Q: What chemical problem does this site pose for a binder?

A: The target is YtxJ, a bacillithiol system redox-active protein from Gracilimonas. The site is mostly helical and mixes acidic, basic and amide side chains with a few hydrophobic ones. A binder has to cover the greasy parts while leaving the polar groups a partner or access to water. Every structure and outcome here is a model's prediction, with no experiment behind it.

Q: The target sequence is: MNFFKTLGNIFSNQGREEELTSSESGWNRVSSEKEVDEIILSSNHKTQVLYKHSTRCATSFFALQNLKSISEEKIKKTDFYLIDVIGQRNIAGYISQQLHVRHESPQVLILRDGKVVWHGSHHMVQTDNVVRYL

The starting nanobody, numbered sequentially along its chain like the target, is: QVQLQESGGGLVQAGGSLRLSCAASGNIFSANSMGWYRQAPGKEREFVAAIFRSGSSSYADSVKGRFTISRDNAKNTVYLQMNSLKPEDTAVYYCASLAQQYWGQGTQVTVSS

Modelled complex:
């Protein structure tokens, strides 16, 4: 499953097909504080991207639709996570608390070596900005 | 006031055990998942173990089965029980918040052969 089909399913935009296949290169869901902590630790070995998205805003989906410029090699070396800031307010808040980054939506945080190496919100949520830190 | 303070380091023979303690200020302890990191001479600092706010723990592969992390919420203290110590475990051990905003001063652990 390609990256954009996964995003489409999350936003309930269309009756889209299935998620990505064995490559596991699509967006993952985050369902607990424990999983946030595991993501922070995983960034010591593999770049982790957290995307805080509002399900009420198509701009978030549009801002990431150009991710096809990200090479398949970088996608395989990076884990991507989607946080629904409306349905998962506790998770969005926990991310802000643990990473010391003011909560905003849409917002991307990129983690490497246990630390946030970049974050951007609103109009800063663009493929060119994200790719620079992958 | 000291935010994170390690204790319990020292010299120990290979195969021996040590227990490290990290006393944390209450606001740091309650707000953060906590971890232990170590830095050997000439090497970069590396992750050792973490204890999440949920109570779950995670370990580096090099210490699994030998080290145990725990927390005592009443004492705002994180522990690292180190068993079956090896010379390669020799390092300065640091307590830190999981996202590394807060660090202790470190405690030396030396494992002699």
């Amino acid at each position: 499953m390609n990256f954009f089909k996964t995003l489409g399913n999350i936003f309930s935009n269309q009756g889209r097909e299935e998620e990505l296949t064995s490559s596991e290169s699509g967006w993952n869901r985050v369902s607990s504080e424990k999983e946030v902590d595991e993501i922070i630790l995983s960034s010591n070995h593999k770049t982790q991207v957290l995307y805080k998205h509002s399900t009420r805003c198509a701009t978030s989906f549009f801002a990431l639709q150009n991710l096809k410029s990200i090479s398949e090699e970088k996608i395989k070396k990076t884990d991507f996570y989607l946080i629904d800031v409306i349905g998962q307010r506790n998770i969005a808040g926990y991310i802000s608390q643990q990473l010391h980054v003011r909560h905003e939506s849409p917002q991307v945080l990129i983690l490497r070596d246990g630390k946030v190496v970049w974050h951007g919100s609103h109009h800063m949520v663009q493929t060119d900005n994200v790719v620079r830190y992958l | 006031q000291v935010q994170l303070q390690e204790s319990g380091g020292g010299l120990v023979q290979a195969g021996g055990s040590l227990r490290l303690s990290c006393a944390a200020s209450g606001n740091i302890f309650s707000a953060n998942s906590m971890g232990w990191y170590r830095q050997a001479p000439g090497k970069e600092r590396e992750f050792v173990a973490a204890i999440f706010r949920s109570g779950s723990s995670s370990y580096a592969d090099s210490v699994k089965g030998r080290f145990t992390i725990s927390r005592d919420n009443a004492k705002n203290t994180v522990y690292l029980q180190m068993n079956s110590l090896k010379p390669e475990d020799t390092a300065v051990y640091y307590c830190a918040s999981l996202a590394q905003q807060y660090w202790g001063q470190g405690t030396q652990v030396t494992v002699s052969s």

What does Y102T in the binder's CDR3 do?

A: The tyrosine rests against target H100. Replacing it is predicted to impair binding severely, and the variant has no reliable pose. Threonine is short and branched, so it probably cannot supply the broad face that a ring offers histidine.

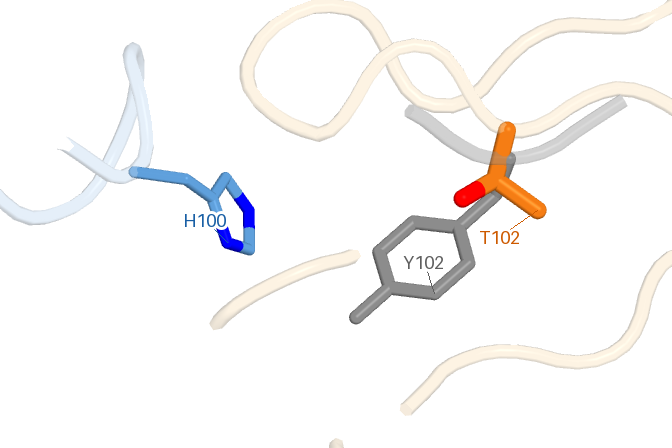
Binder mutation Y102T beside target H100, with the old side chain gray, the new one orange and target residues blue, as in all the close-ups. Throughout, dashed lines are the polar contacts of just the one model drawn; the text follows the consensus of the predictions, so the two can differ.

Q: What about L98K, also in CDR3?

A: Binder L98 lies against target D37, I40 and L41. With lysine, predicted affinity falls sharply and the binding mode becomes uncertain. Although D37 offers an opposite charge, the likely cost is burying an ammonium group beside two hydrophobic side chains.

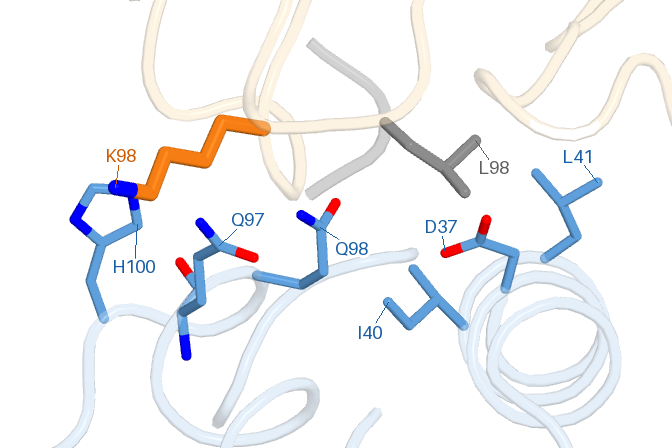
Binder L98K with target D37, I40 and L41.

Q: And F52D in CDR2?

A: The phenylalanine spans target K34, D37, E38 and L41. This variant comes out far behind in the prediction, with no trustworthy placement. Aspartate gives up the ring's wide surface and brings negative charge toward two acids, and both probably hurt.

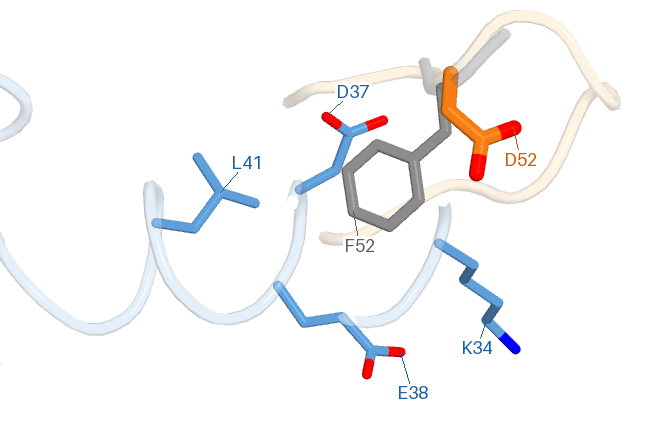
Binder F52D with target K34, D37, E38 and L41.

Q: How does the neutral F52Q compare with the baseline?

A: It removes the same ring from the same stretch of helix, and it too is predicted to bind much more weakly, without a settled pose. Charge repulsion therefore cannot be the whole story. The position seems to need a large nonpolar face to cover L41 and the carbon stems of its charged neighbours.

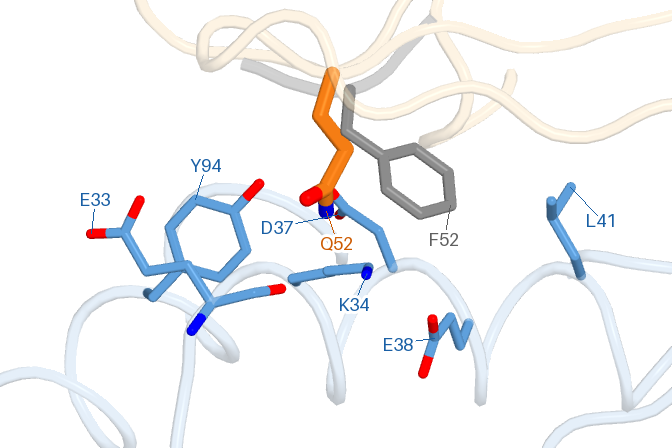
Binder F52Q with target K34, D37, E38 and L41.

Q: What happens with S56G+A99E?

A: Binder S56 in CDR2 touches target K34, while binder A99 in CDR3 only grazes target I40, Q98, L99 and G114. Together the mutations cause a large fall in predicted affinity, and the complex cannot be modelled with confidence. Glutamate may crowd a tight spot, or glycine may loosen CDR2, but the pair does not separate these possibilities.

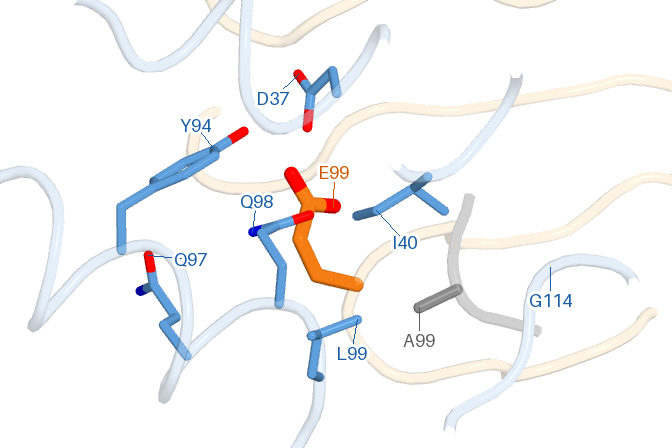
Binder A99E, from S56G+A99E, with target I40, Q98, L99 and G114.

Q: What about A99G alone?

A: This removes the alanine methyl group, with its glancing contacts. The mutation is predicted to improve binding, and the variant becomes the baseline. Glycine still brushes target Q98, L99 and G114. Elsewhere, binder R53 gains a salt bridge to target E33, and binder Q100 now lies against target G114. A smaller, more flexible residue may let the nanobody settle differently, with the benefit appearing at other positions.

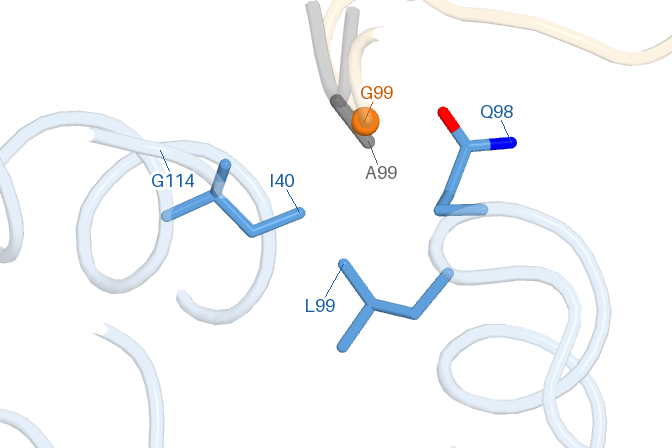
Binder A99G with target I40, Q98, L99 and G114.

Q: Does A31F in CDR1 change anything?

A: The alanine touches target Q97 and makes a backbone hydrogen bond to target Q98. Predicted affinity is essentially unchanged, so A31 stays. Phenylalanine keeps both interactions and adds a backbone hydrogen bond to Q97. This position appears to work mainly through its main chain, which either residue provides.

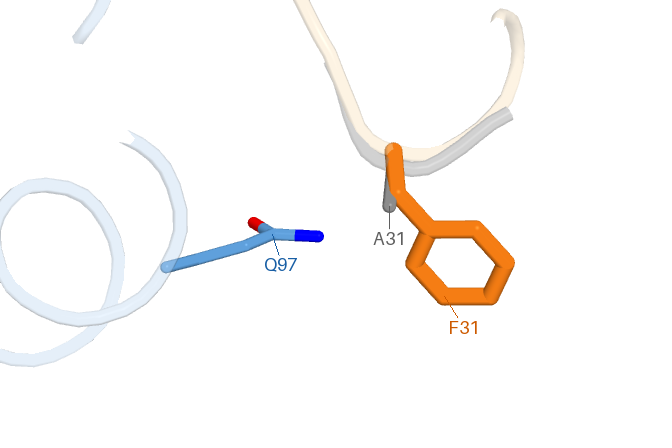
Binder A31F beside target Q97.

Q: How does S58F+Y102M fare?

A: Binder S58 in CDR2 is only just in reach of target L41, and binder Y102 leans on target H100. The pair is predicted to impair binding heavily and leaves the pose unresolved. Losing the tyrosine ring could be enough, given Y102T, but the phenylalanine's own effect is unknown.

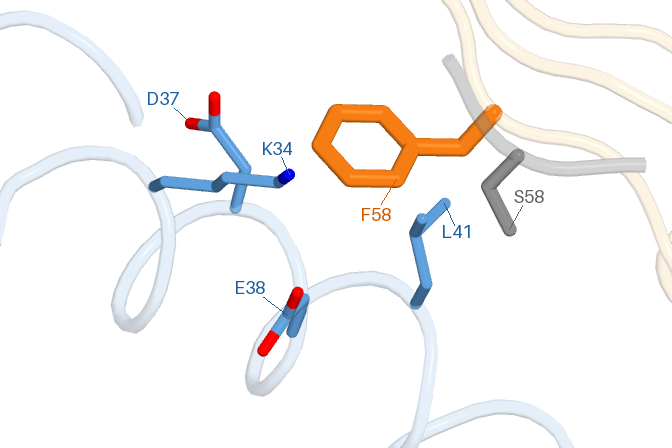
Binder S58F, from S58F+Y102M, with target K34, D37, E38 and L41.

Q: And A50S in CDR2?

A: The alanine's methyl group sits against target L41. Serine comes out far behind in the prediction, with no dependable binding geometry. It adds only an oxygen, but a hydroxyl pressed against leucine would probably lose its water without gaining a hydrogen bond.

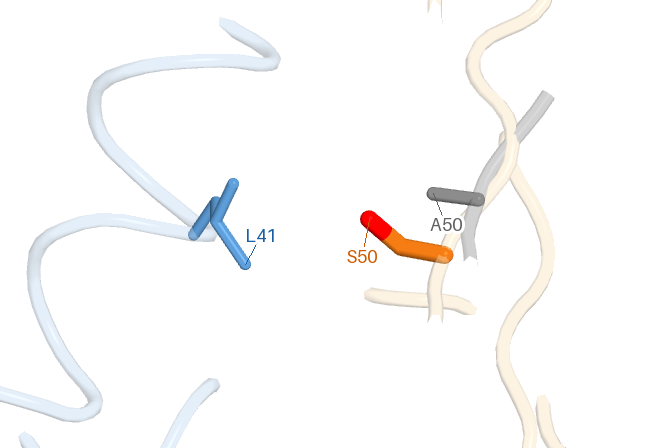
Binder A50S beside target L41.

Q: What does Y102R do?

A: Arginine takes over from the ring that contacts target H100. Predicted affinity drops steeply, and no convincing pose emerges. Arginine is long and has a flat tip, yet it is also flexible and charged. All the replacements here are consistent with a preference for an aromatic ring.

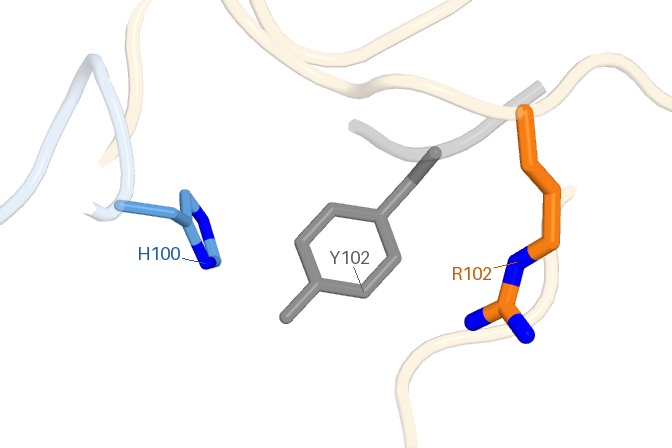
Binder Y102R beside target H100.

Q: What about S33A in CDR1?

A: The serine hydrogen bonds to target D37 and Y94, and also has a backbone hydrogen bond with target Q98. The variant is predicted to bind far more weakly, and its placement is uncertain. Alanine lacks only the hydroxyl, which suggests that this group matters as a partner for the target's polar side chains.

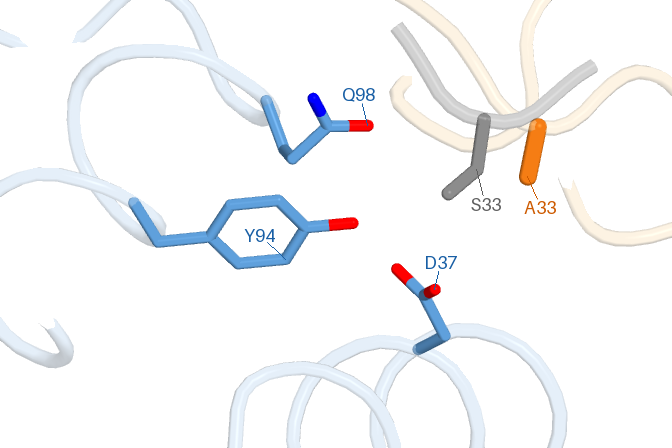
Binder S33A with target D37, Y94 and Q98.

Q: And S33Y?

A: This swaps the serine bonded to target D37 and Y94 for a much larger residue that also has a hydroxyl. Again the predicted loss is large, with no credible pose. Tyrosine holds its hydroxyl much farther from the backbone, so it probably overshoots those partners and crowds the site.

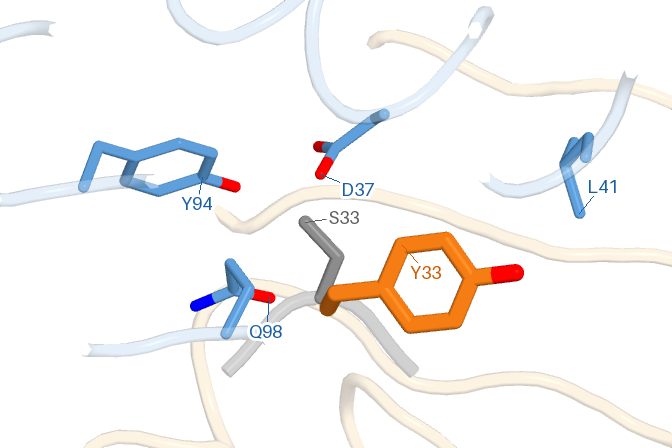
Binder S33Y with target D37, L41, Y94 and Q98.

Q: What is the effect of S56K?

A: The serine lies next to target K34. Lysine is predicted to impair binding greatly, and the model cannot place the variant reliably. A long, positive side chain beside another lysine plausibly brings both repulsion and crowding. This does not tell us what glycine alone would do there.

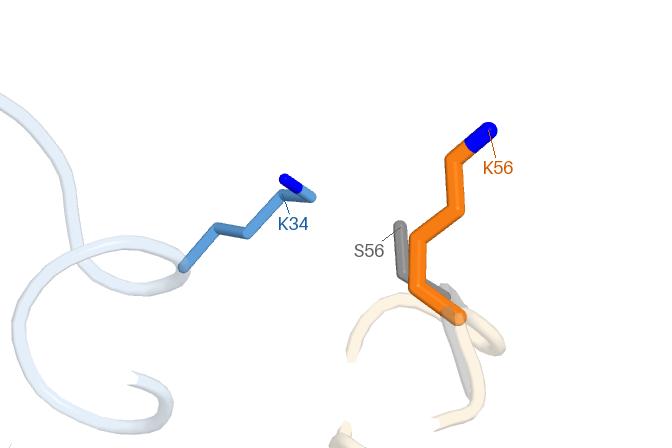
Binder S56K beside target K34.

Q: How about Q101N in CDR3?

A: In the baseline, this glutamine rests on target H100. Shortening it by one methylene lowers predicted affinity dramatically and leaves the complex poorly defined. Asparagine may offer too little nonpolar surface, although that contact hardly explains a loss of this size.

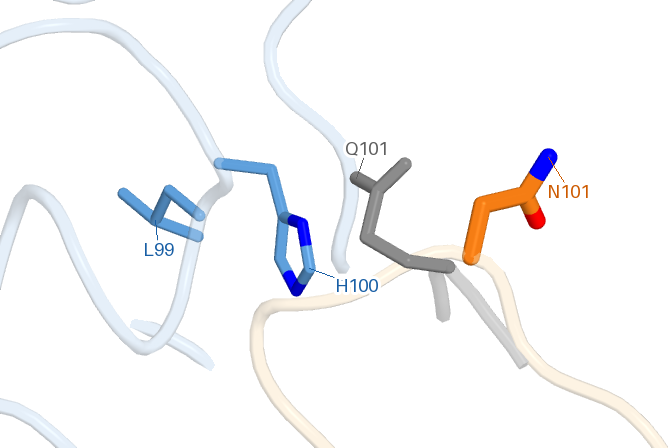
Binder Q101N with target L99 and H100.

Q: What does S58E do by itself?

A: The serine has only a marginal contact with target L41. The variant comes out ahead in the prediction and is the new baseline. Glutamate now packs against L41, presumably through its methylenes, but also sits near the like charge of target E38. The added packing may outweigh the repulsion, though the contacts do not fully account for the gain.

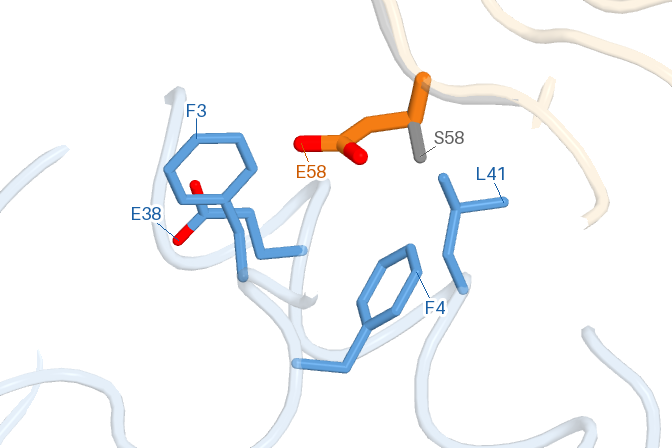
Binder S58E with target F3, F4, E38 and L41.

Q: What about N32Y+Q101I?

A: Binder N32 in CDR1 skims target Q97, Q98 and H100, and binder Q101 contacts H100. The double variant is predicted to bind more tightly, so both mutations join the baseline. Tyrosine lies against target Q98 and H100 and hydrogen bonds to the histidine. Isoleucine keeps the H100 contact and also reaches target L99. Fuller packing around the histidine is a likely explanation, but neither mutation can be credited individually.

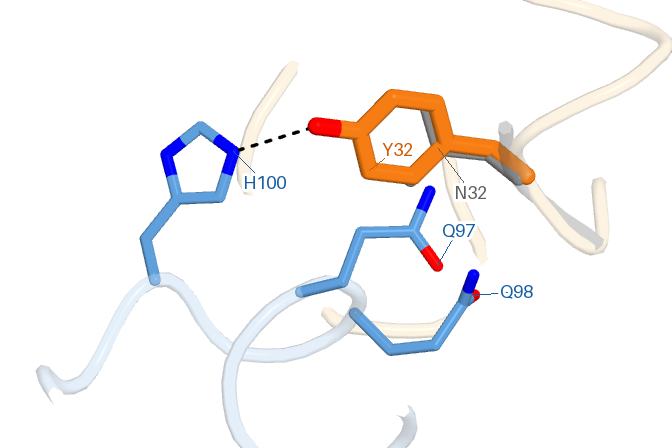
Binder N32Y, from N32Y+Q101I, with target Q97, Q98 and H100.

Q: And R53D in CDR2?

A: The arginine forms a salt bridge with target E33, lies against target Y94 and hydrogen bonds to target Q97. Reversing its charge puts the variant far behind in the prediction, with no clear pose. Aspartate is probably too short for those contacts, and it would face an acid with another acid.

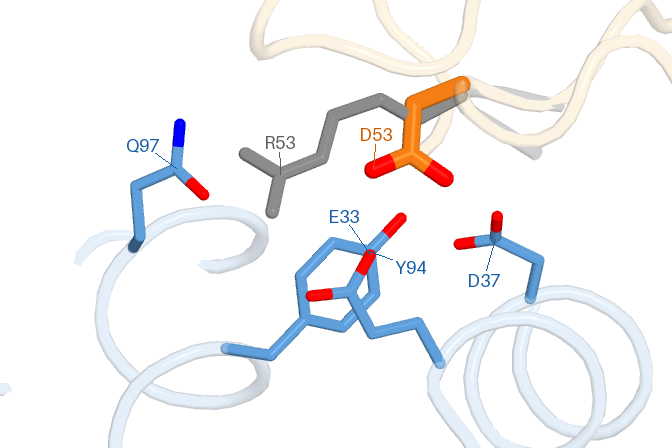
Binder R53D with target E33, D37, Y94 and Q97.

Q: Which design is best overall?

A: The one carrying N32Y+S58E+A99G+Q101I. It is predicted to bind much more tightly than the starting nanobody, and its interface is modelled with confidence.

Its sequence is: QVQLQESGGGLVQAGGSLRLSCAASGNIFSAYSMGWYRQAPGKEREFVAAIFRSGSSEYADSVKGRFTISRDNAKNTVYLQMNSLKPEDTAVYYCASLGQIYWGQGTQVTVSS

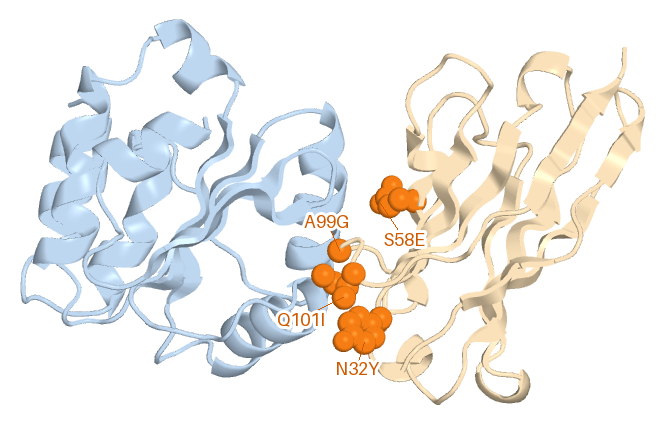
The whole final complex, with the target pale blue, the binder pale orange and the side chains that differ from the start as orange spheres.

Q: So what does this target want from a binder?

A: The predictions favor nonpolar cover around target L41. Binder F52 supplies an aromatic face, L98 an aliphatic side chain that also reaches target I40, and A50 a small methyl group. Framework F47 touches L41 as well, though no variant probes it. Glutamate at binder 58 is favored over serine despite the nearby acid.

Around target H100, the predictions favor keeping binder Y102 and adding Y32 and I101 as a pair. Glycine at binder 99 is preferred to alanine, apparently because it lets other residues engage.

The polar contacts seem to need both the appropriate chemistry and reach: a short hydroxyl at binder 33 for target D37 and Y94, and a long positive side chain at binder 53 for target E33.

The predictions argue against polar or charged replacements at binder 50, 52 and 98, losing the ring at 102, and shortening 101 to asparagine. They also disfavor removing or displacing the hydroxyl at binder 33, an acid at 53, and a lysine at 56 facing target K34.